The target is a UBC core domain-containing protein from Pentapetalae, and the binder is a 71-residue minibinder. Every structure here, and every gain, loss or tie in binding, is a computed estimate rather than a measurement.

Target sequence: MSCKVQAFKMLTSARKKLMKNLKDLQRDPHPPPGISAAPEENNILLWNAVINGPEDTPWSGGTFKLTLRFAEDYPFYAPKVRFVSRMFHPNIYEDGRICLDILEDQWTPGLSRVESILISIQSLLCDANPDSPVNSEAARLFSENKREYNRRVREIVEQSQAVV

Starting design: QSPFGRLSEEELARMLFRNLLNEFKKLADSLSPEEKRKQLKIIFNFMKDFALDDDDDDDDDDDDEEELLRR

Modelled complex:
């Protein structure tokens, strides 16, 4: 253990990359609409984020909170991203975990910007994959009763707004 | 508008420096005095370069000639 302690480097590639990402986000004069994120003050590896529902969709007006938890092997592996807000979507677990290929086997280090990850998740809201569901009720309604699916989504939007 | 607010450049630098120092403190007891000095120098140099990048954001091979002499 002591030899590995001597090789220890507390300023890891993960931390440097996230600090630069934060600097870039703070300096961006034209941030992506409906996307915002910041790390916890005392932990650059843990970020809080908000995604707004896209305009002209059932998600419109929604304010959905997420966490992103990065490991020291970032950017070679994706962060663990989870909705804090309650969601109703074929590809989002009831506990907020997200089934999205770029967060799993299709991750590449080229996707290693926080805003890019969040844009992909925002896009998933309106572009569900009902053939590989993790919420079977949501997938069933999405495929078989779109009117009721959209009504359930609007309830979720309303719930997201109830917390300032 | 971001629900998280926007940090000034000074506030950002202070937050990140505090984060690095807190991580250093967690590990300091397992480090030799020489390794402590080395890690603090690395932290200081990173934060100096990070703060200066705002005005001199060249991909920076230019300061490397002096850095090479220190190796």
């Amino acid at each position: 253990m002591s030899c590995k302690v001597q090789a220890f480097k507390m300023l890891t590639s993960a931390r440097k990359k996230l600090m630069k990402n934060l600097k870039d986000l703070q300096r961006d004069p034209h941030p992506p609409p409906g996307i915002s994120a910041a790390p916890e003050e005392n932990n650059i590896l843990l970020w809080n984020a908000v995604i707004n529902g896209p305009e002209d969709t059932p998600w419109s007006g929604g304010t959905f909170k997420l966490t992103l938890r990065f490991a020291e092997d970032y950017p070679f592996y994706a962060p663990k991203v989870r909705f804090v807000s309650r969601m109703f979507h074929p590809n989002i677990y009831e506990d907020g975990r997200i089934c999205l290929d770029i967060l799993e086997d299709q991750w590449t280090p080229g996707l290693s910007r926080v805003e890019s990850i969040l844009i992909s998740i925002q896009s998933l809201l309106c572009d569900a994959n009902p053939d590989s569901p993790v919420n079977s009720e949501a997938a069933r309604l999405f495929s078989e009763n779109k009117r009721e699916y959209n009504r359930r989504v609007r309830e979720i939007v309303e719930q997201s707004q109830a917390v300032v | 508008q971001s629900p998280f607010g926007r940090l000034s450049e000074e506030e950002l630098a202070r937050m990140l420096f505090r984060n690095l120092l807190n991580e250093f403190k967690k590990l300091a007891d397992s480090l030799s005095p020489e390794e402590k000095r080395k890690q603090l120098k690395i932290i200081f140099n990173f934060m100096k370069d990070f703060a200066l990048d705002d005005d001199d954001d060249d991909d920076d091979d230019d300061d490397d000639e002096e850095e090479l002499l220190r190796r």

The binder begins with two helices against a helical stretch of the target, from Phe8 to Arg27. Its opening loop reaches the target's strands, and its first helix forms salt bridges with the target's Arg15 and Glu41. Each trial changes binder residues in the parent, the best design so far.

## Trial 1

Problem: Phe4, in the opening loop, lies on the target's strand residues 36–38 and 48–50. Would Phe4Leu alter predicted binding?

Solution: Yes, it weakens, and the parent stays. The model finds no reliable pose. The starting design may have little margin for disturbance, but there are no new contacts to show the cause.

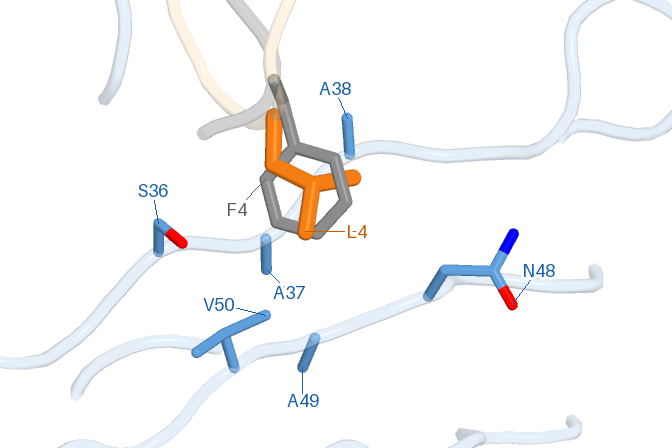
Phe4Leu beside target residues 36–38 and 48–50, with the old side chain gray, the new one orange and the target's residues blue. Dashes in these pictures mark polar contacts in a single prediction; the text goes by what most predictions agree on, which may be fewer bonds.

## Trial 2

Problem: Arg6 and Leu7 hydrogen-bond to the target's Gln26, and Glu23 in the first helix pairs with its Arg15. Can we order Arg6Met + Leu7Tyr + Glu23Gln without expecting to lose binding?

Solution: No, predicted binding drops, and the changes are discarded. No dependable pose emerges. Neutralizing the partner of the target's Arg15 is a plausible cause, though the three changes cannot be separated.

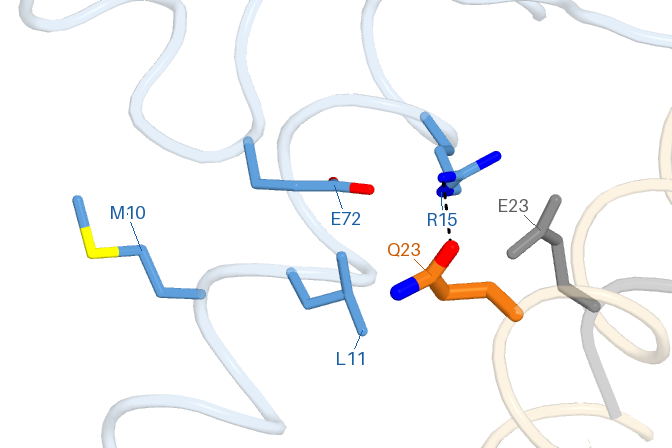
Glu23Gln with the target's Met10, Leu11, Arg15 and Glu72.

## Trial 3

Problem: Gly5, in the opening loop, only grazes the target's Gln26. Is a colleague right to expect poorer binding from Gly5Arg?

Solution: No, it is predicted to bind more strongly and becomes the parent. Arginine also only grazes that residue, but the pose shifts. Binder Leu12 and Met15 gain the target's Met19, and Leu16 gains its Arg15, while Leu20 and Ile43 lose contacts. Replacing a flexible glycine may reshape the loop, so the benefit is probably indirect.

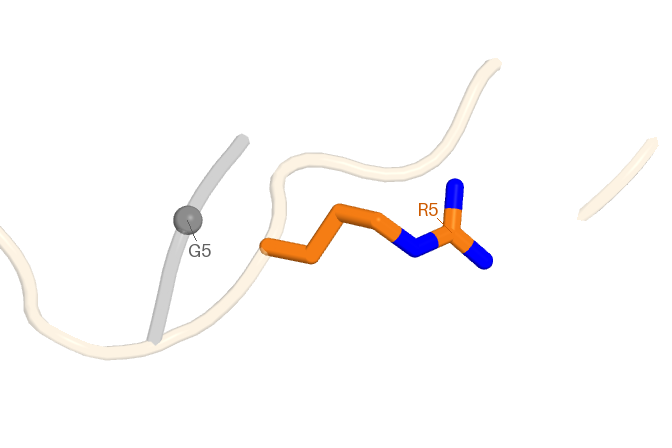
Gly5Arg, with no target residue near enough to draw.

## Trial 4

Problem: In the first helix, Leu16 touches the target's Arg15, Met19 and Ile44, and Leu27 its Phe8. In the second, Phe46 rests on the target's Lys16. Is Leu16Phe + Leu27Ile + Phe46Asn going to bind worse in the model?

Solution: No, far better, and all three carry forward. Phe16 lies across the target's Arg15, Lys16 and Met19, while Ile27 touches its Lys4 and Phe8. Asn46 packs against the target's Thr12 and hydrogen-bonds to its Lys16. A ring may suit the long stems of these side chains, and an amide the lysine's charged tip, but no single change can claim the gain.

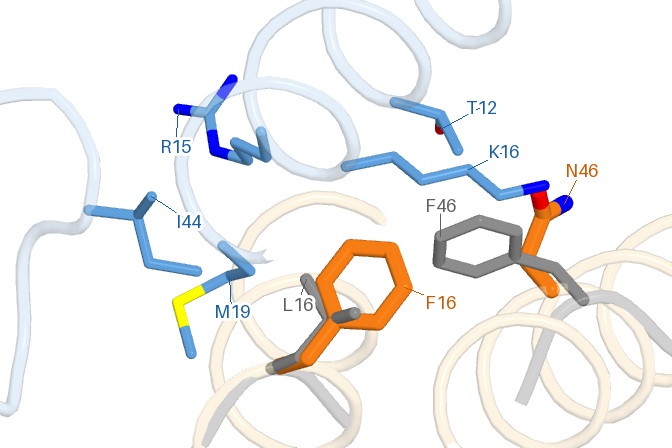
Leu16Phe and Phe46Asn with the target's Thr12, Arg15, Lys16, Met19 and Ile44.

## Trial 5

Problem: Glu23 pairs with the target's Arg15 but sits near its like-charged Glu72. Phe24 touches the target's Phe8, and Gln39, in the second helix, its Val5. Which way does Glu23Asp + Phe24Tyr + Gln39Ala shift predicted affinity?

Solution: Upward, making this the parent. Asp23 keeps the salt bridge, and all three new residues touch the target's Phe8. The shorter acid no longer sits close to the target's Glu72, so less repulsion and closer packing may both contribute.

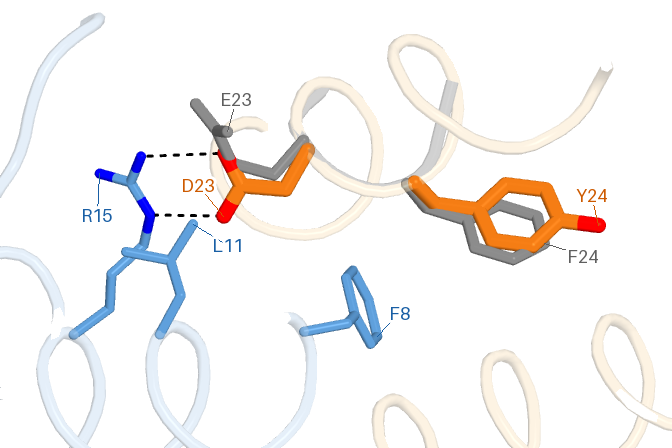
Glu23Asp and Phe24Tyr with the target's Phe8, Leu11 and Arg15.

## Trial 6

Problem: In the first helix, Met15 contacts the target's Met19, Glu41 and Ile44, and Leu20 its Thr12 and Arg15. Loop residue Asp55 brushes its Lys20. Would Met15Leu + Leu20Lys + Asp55Leu bind any differently?

Solution: Yes, far more weakly by prediction, so the parent stands. The model cannot place the variant with confidence. A lysine beside the target's positive Arg15 is one suspect, and lost methionine packing is another.

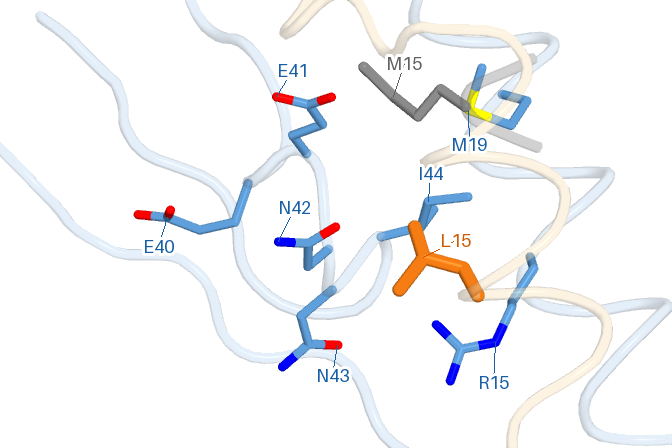
Met15Leu, laid onto the parent's pose, with the target's Arg15, Met19 and residues 40–44.

## Trial 7

Problem: Ser2 and Arg5 skim the target's Ser36 and Gln26, respectively, and Arg18 in the first helix pairs with its Glu41. Can we order Ser2Pro + Arg5His + Arg18Met and expect to keep binding?

Solution: Yes, predicted binding holds steady, and the parent stays. His5 remains at the fringe, while Pro2 and Met18 make no lasting contact. The lost salt bridge seems dispensable, perhaps because water competes for such charges.

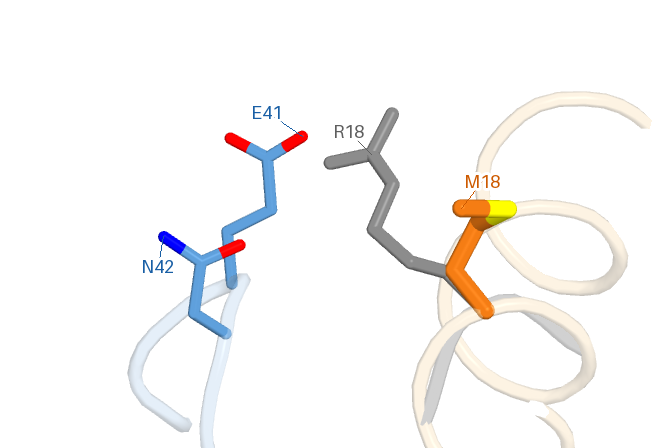
Arg18Met with the target's Glu41 and Asn42.

## Trial 8

Problem: Asp62, in the third helix, has no stable contact with the target. Is it true that Asp62Trp is predicted to bind more poorly?

Solution: No, binding is comparable, and the change is not kept. Tryptophan merely brushes the target's Lys9, probably burying too little surface to matter.

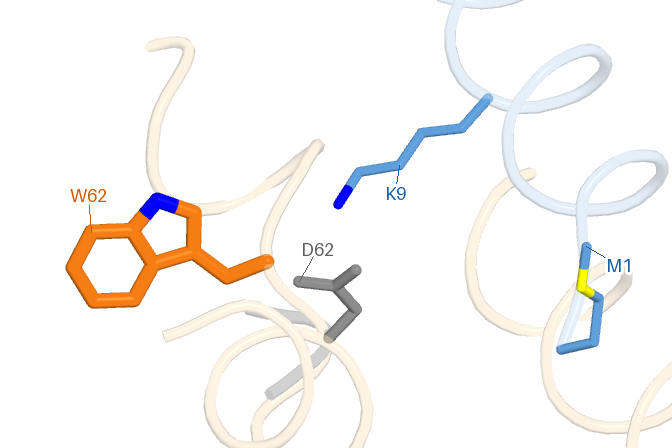
Asp62Trp with the target's Met1 and Lys9.

## Trial 9

Problem: Leu20 rests against the target's Thr12 and Arg15. Will Leu20Ile bind worse in the model?

Solution: No, about equally, and leucine stays. Isoleucine has the same partners, suggesting that either medium-sized aliphatic side chain fits.

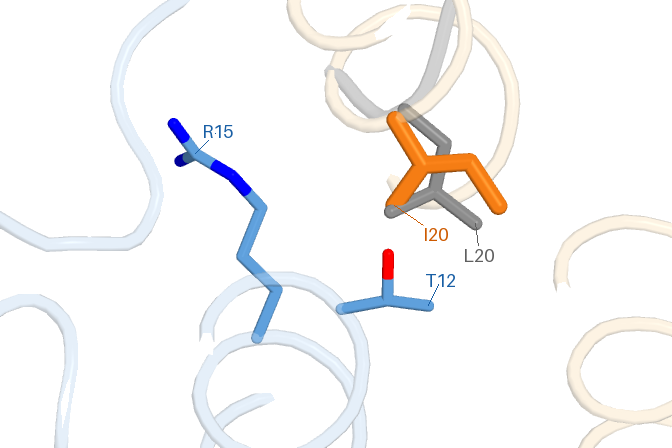
Leu20Ile with the target's Thr12 and Arg15.

## Trial 10

Problem: Ala39 and Ile43, in the second helix, touch the target's Phe8, and loop residue Asp53 pairs with its Lys23 and Arg27. In which direction does Ala39Gly + Ile43Glu + Asp53Pro move predicted affinity?

Solution: Sharply downward, with no trustworthy pose, so the parent remains. Any of the three could be responsible: glycine loosens helices, glutamate puts charge against a hydrophobic ring, and proline cannot form salt bridges.

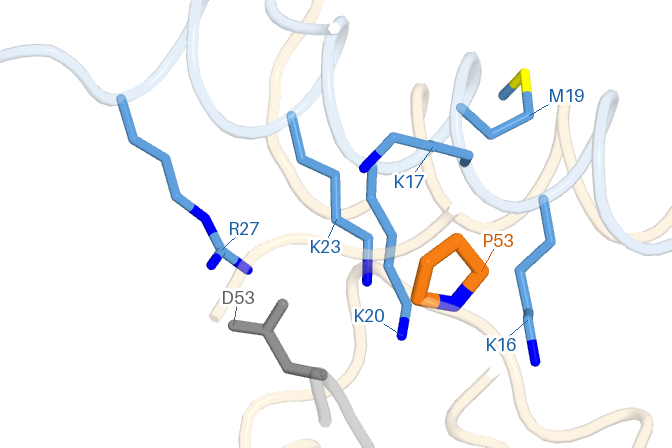
Asp53Pro, laid onto the parent's pose, with nearby target residues including Lys20, Lys23 and Arg27.

## Trial 11

Problem: Phe4 covers the target's strands, Arg6 hydrogen-bonds to the backbone of its Gln26, and loop residue Asp57 pairs with its Lys16. Would Phe4Trp + Arg6Ala + Asp57Tyr change predicted binding?

Solution: Essentially no, and the parent stays. Trp4 covers the same patch, Ala6 loses the hydrogen bond, and Tyr57 finds no lasting partner. These loop contacts may be secondary.

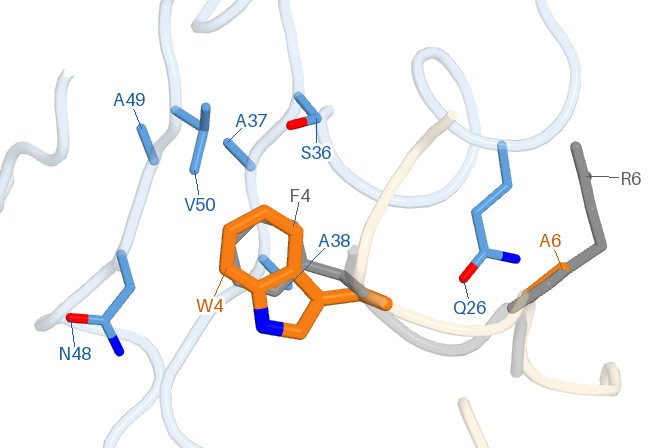
Phe4Trp and Arg6Ala with the target's Gln26 and residues 36–38 and 48–50.

## Trial 12

Problem: Leu7's backbone hydrogen-bonds to the target's Gln26. In the second helix, Glu35 contacts the target's Ser2 and Val5, and Asp49 pairs with its Lys16. Is Leu7Tyr + Glu35Arg + Asp49Glu safe to order?

Solution: Yes, binding is expected to hold, though the parent is unchanged. Tyr7 adds packing on the target's Leu22 and a hydrogen bond to its Glu41, and Glu49 keeps the salt bridge. Arg35 loses the target's Ser2, and some contacts elsewhere go, so gains and losses may cancel.

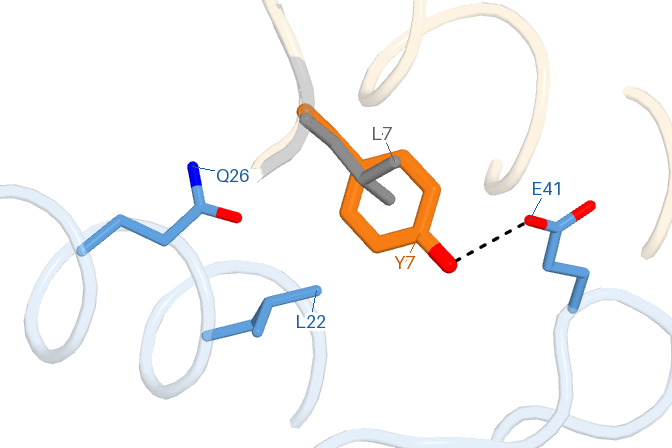
Leu7Tyr with the target's Leu22, Gln26 and Glu41.

## Trial 13

Problem: Phe4 lies on the target's strands, while loop residues Ser2 and Asp59 graze its Ser36 and Lys9, respectively. Is a colleague right that Ser2Gly + Phe4Ala + Asp59Met should bind more poorly?

Solution: No, predicted binding is comparable, and the parent stays. None of the new residues holds a contact. Leucine at position 4 hurts the starting design, yet alanine is tolerated here, perhaps because the improved helices now hold the binder without the strand patch.

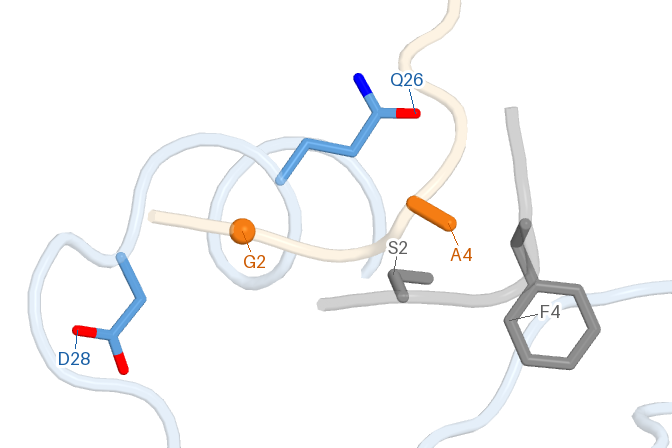
Phe4Ala and Ser2Gly, with the old binder laid onto the new pose, near the target's Gln26 and Asp28.

## Trial 14

Problem: Arg18 pairs with the target's Glu41, Phe50 in the second helix lies on its Met19, Lys20 and Lys23, and Asp62 has no steady partner. Will Arg18Asn + Phe50Tyr + Asp62Leu bind worse by prediction?

Solution: No, about equally, and nothing carries forward. Asn18 and Leu62 make no stable contact. Tyr50 keeps the same partners, presumably because the ring does the packing.

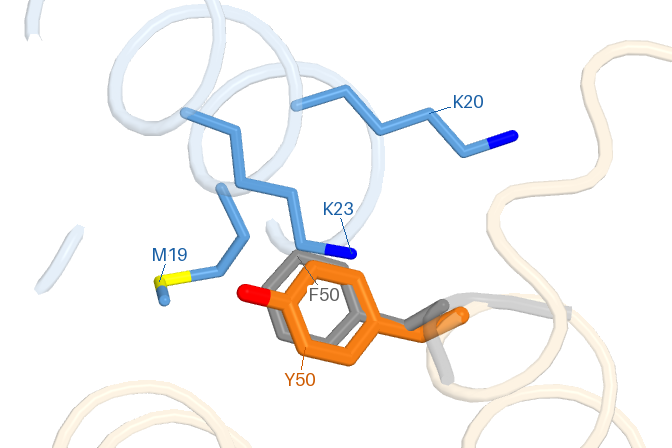
Phe50Tyr with the target's Met19, Lys20 and Lys23.

## Trial 15

Problem: Phe4 spans both target strand segments. Which way does Phe4His alone shift predicted affinity?

Solution: Neither way, so phenylalanine stays. Histidine packs on target residues 36–38 and hydrogen-bonds to the backbone of its Asn48. This parent again seems undemanding at position 4.

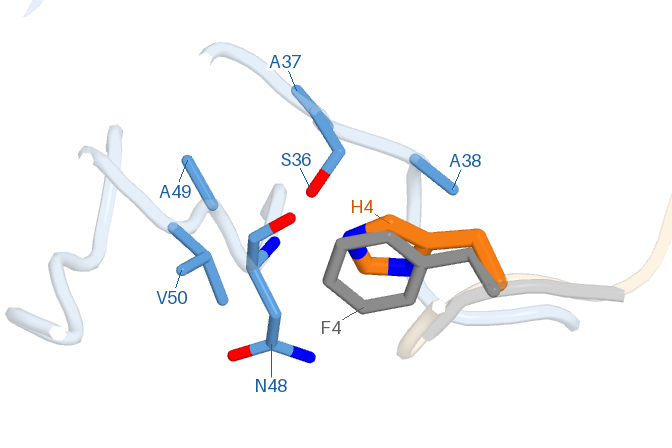
Phe4His with target residues 36–38 and 48–50.

## Trial 16

Problem: Arg18 pairs with the target's Glu41, and Ile42 in the second helix touches its Phe8, Lys9 and Thr12. Glu66, in the third, has no steady contact. Would Arg18Asn + Ile42Met + Glu66Met bind any differently?

Solution: Not appreciably in the model, and the parent stands. Asn18 and Met66 hold no contact. Met42 loses the target's Thr12 but keeps its Phe8 and Lys9, which may be packing enough.

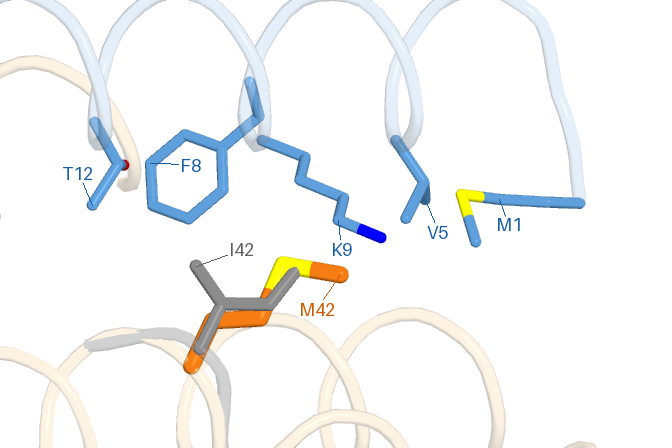
Ile42Met with the target's Met1, Val5, Phe8, Lys9 and Thr12.

## Trial 17

Problem: Leu20 contacts the target's Thr12 and Arg15, loop residue Leu31 its Lys4, and Ala39 its Phe8. Can we order Leu20Phe + Leu31Met + Ala39Ser without fear of losing binding?

Solution: No, predicted binding falls steeply, and the changes are dropped. All three keep their partners, and Phe20 adds the target's Lys16. However, binder Glu9, Leu12 and Met15 lose contacts, and binder Lys26 approaches the target's like-charged Arg15. The larger ring may push the first helix out of position, though the other changes could share the blame.

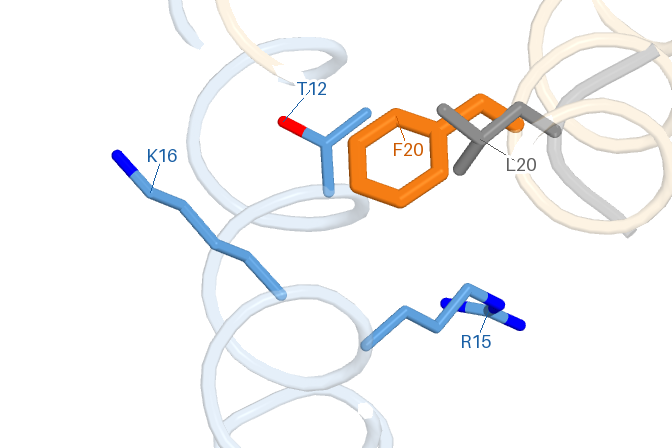
Leu20Phe with the target's Thr12, Arg15 and Lys16.

## Trial 18

Problem: Arg18 forms a salt bridge with the target's Glu41. Is it true that Arg18His alone should bind more poorly?

Solution: No, predicted binding is comparable, and arginine stays. Histidine only grazes the target's Asn42, which is the clearest sign that the bridge contributes little.

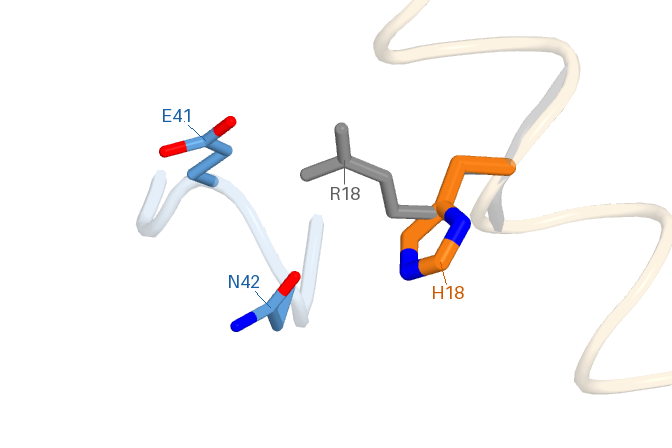
Arg18His with the target's Glu41 and Asn42.

## What the target wants

The best design comes from trial 5 and carries Gly5Arg + Leu16Phe + Glu23Asp + Phe24Tyr + Leu27Ile + Gln39Ala + Phe46Asn. It is predicted to bind far better than the starting design, with a confidently modelled interface.

Final design: QSPFRRLSEEELARMFFRNLLNDYKKIADSLSPEEKRKALKIIFNNMKDFALDDDDDDDDDDDDEEELLRR

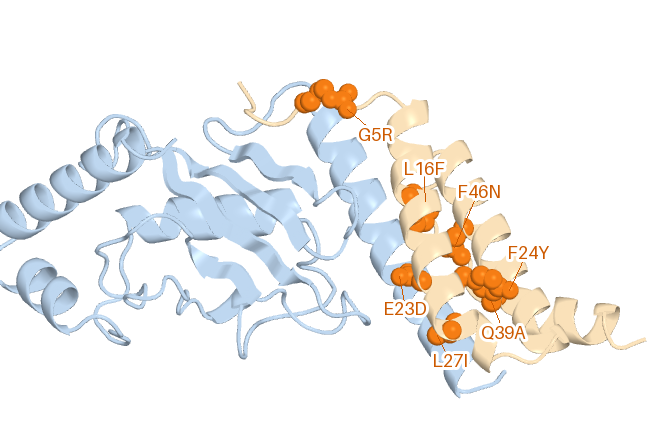
The final complex, with the target pale blue, the binder pale orange and the side chains that differ from the start as orange spheres.

The predictions favor two helices fitted closely to the target's helical face, although most evidence comes from grouped changes. The target's Phe8 takes hydrophobic packing from binder Tyr24, Ile27, Ile42, Ile43 and a small Ala39. Its Met19 takes Leu12, Met15, Phe16 and an aromatic ring at position 50. Binder position 20 suits leucine or isoleucine.

The target's positive residues favor acidic or polar partners: binder Asp23 for Arg15, Asn46 and an acid at 49 for Lys16, and Glu9 and Asp53 for Lys23 and Arg27. Binder position 18, the third helix and, once the helices fit well, much of the opening loop appear tolerant.

The predictions caution against combinations that put positive charge or extra bulk at binder position 20, place glycine or polar side chains at 39 or 43, or remove the acids at 23 or 53.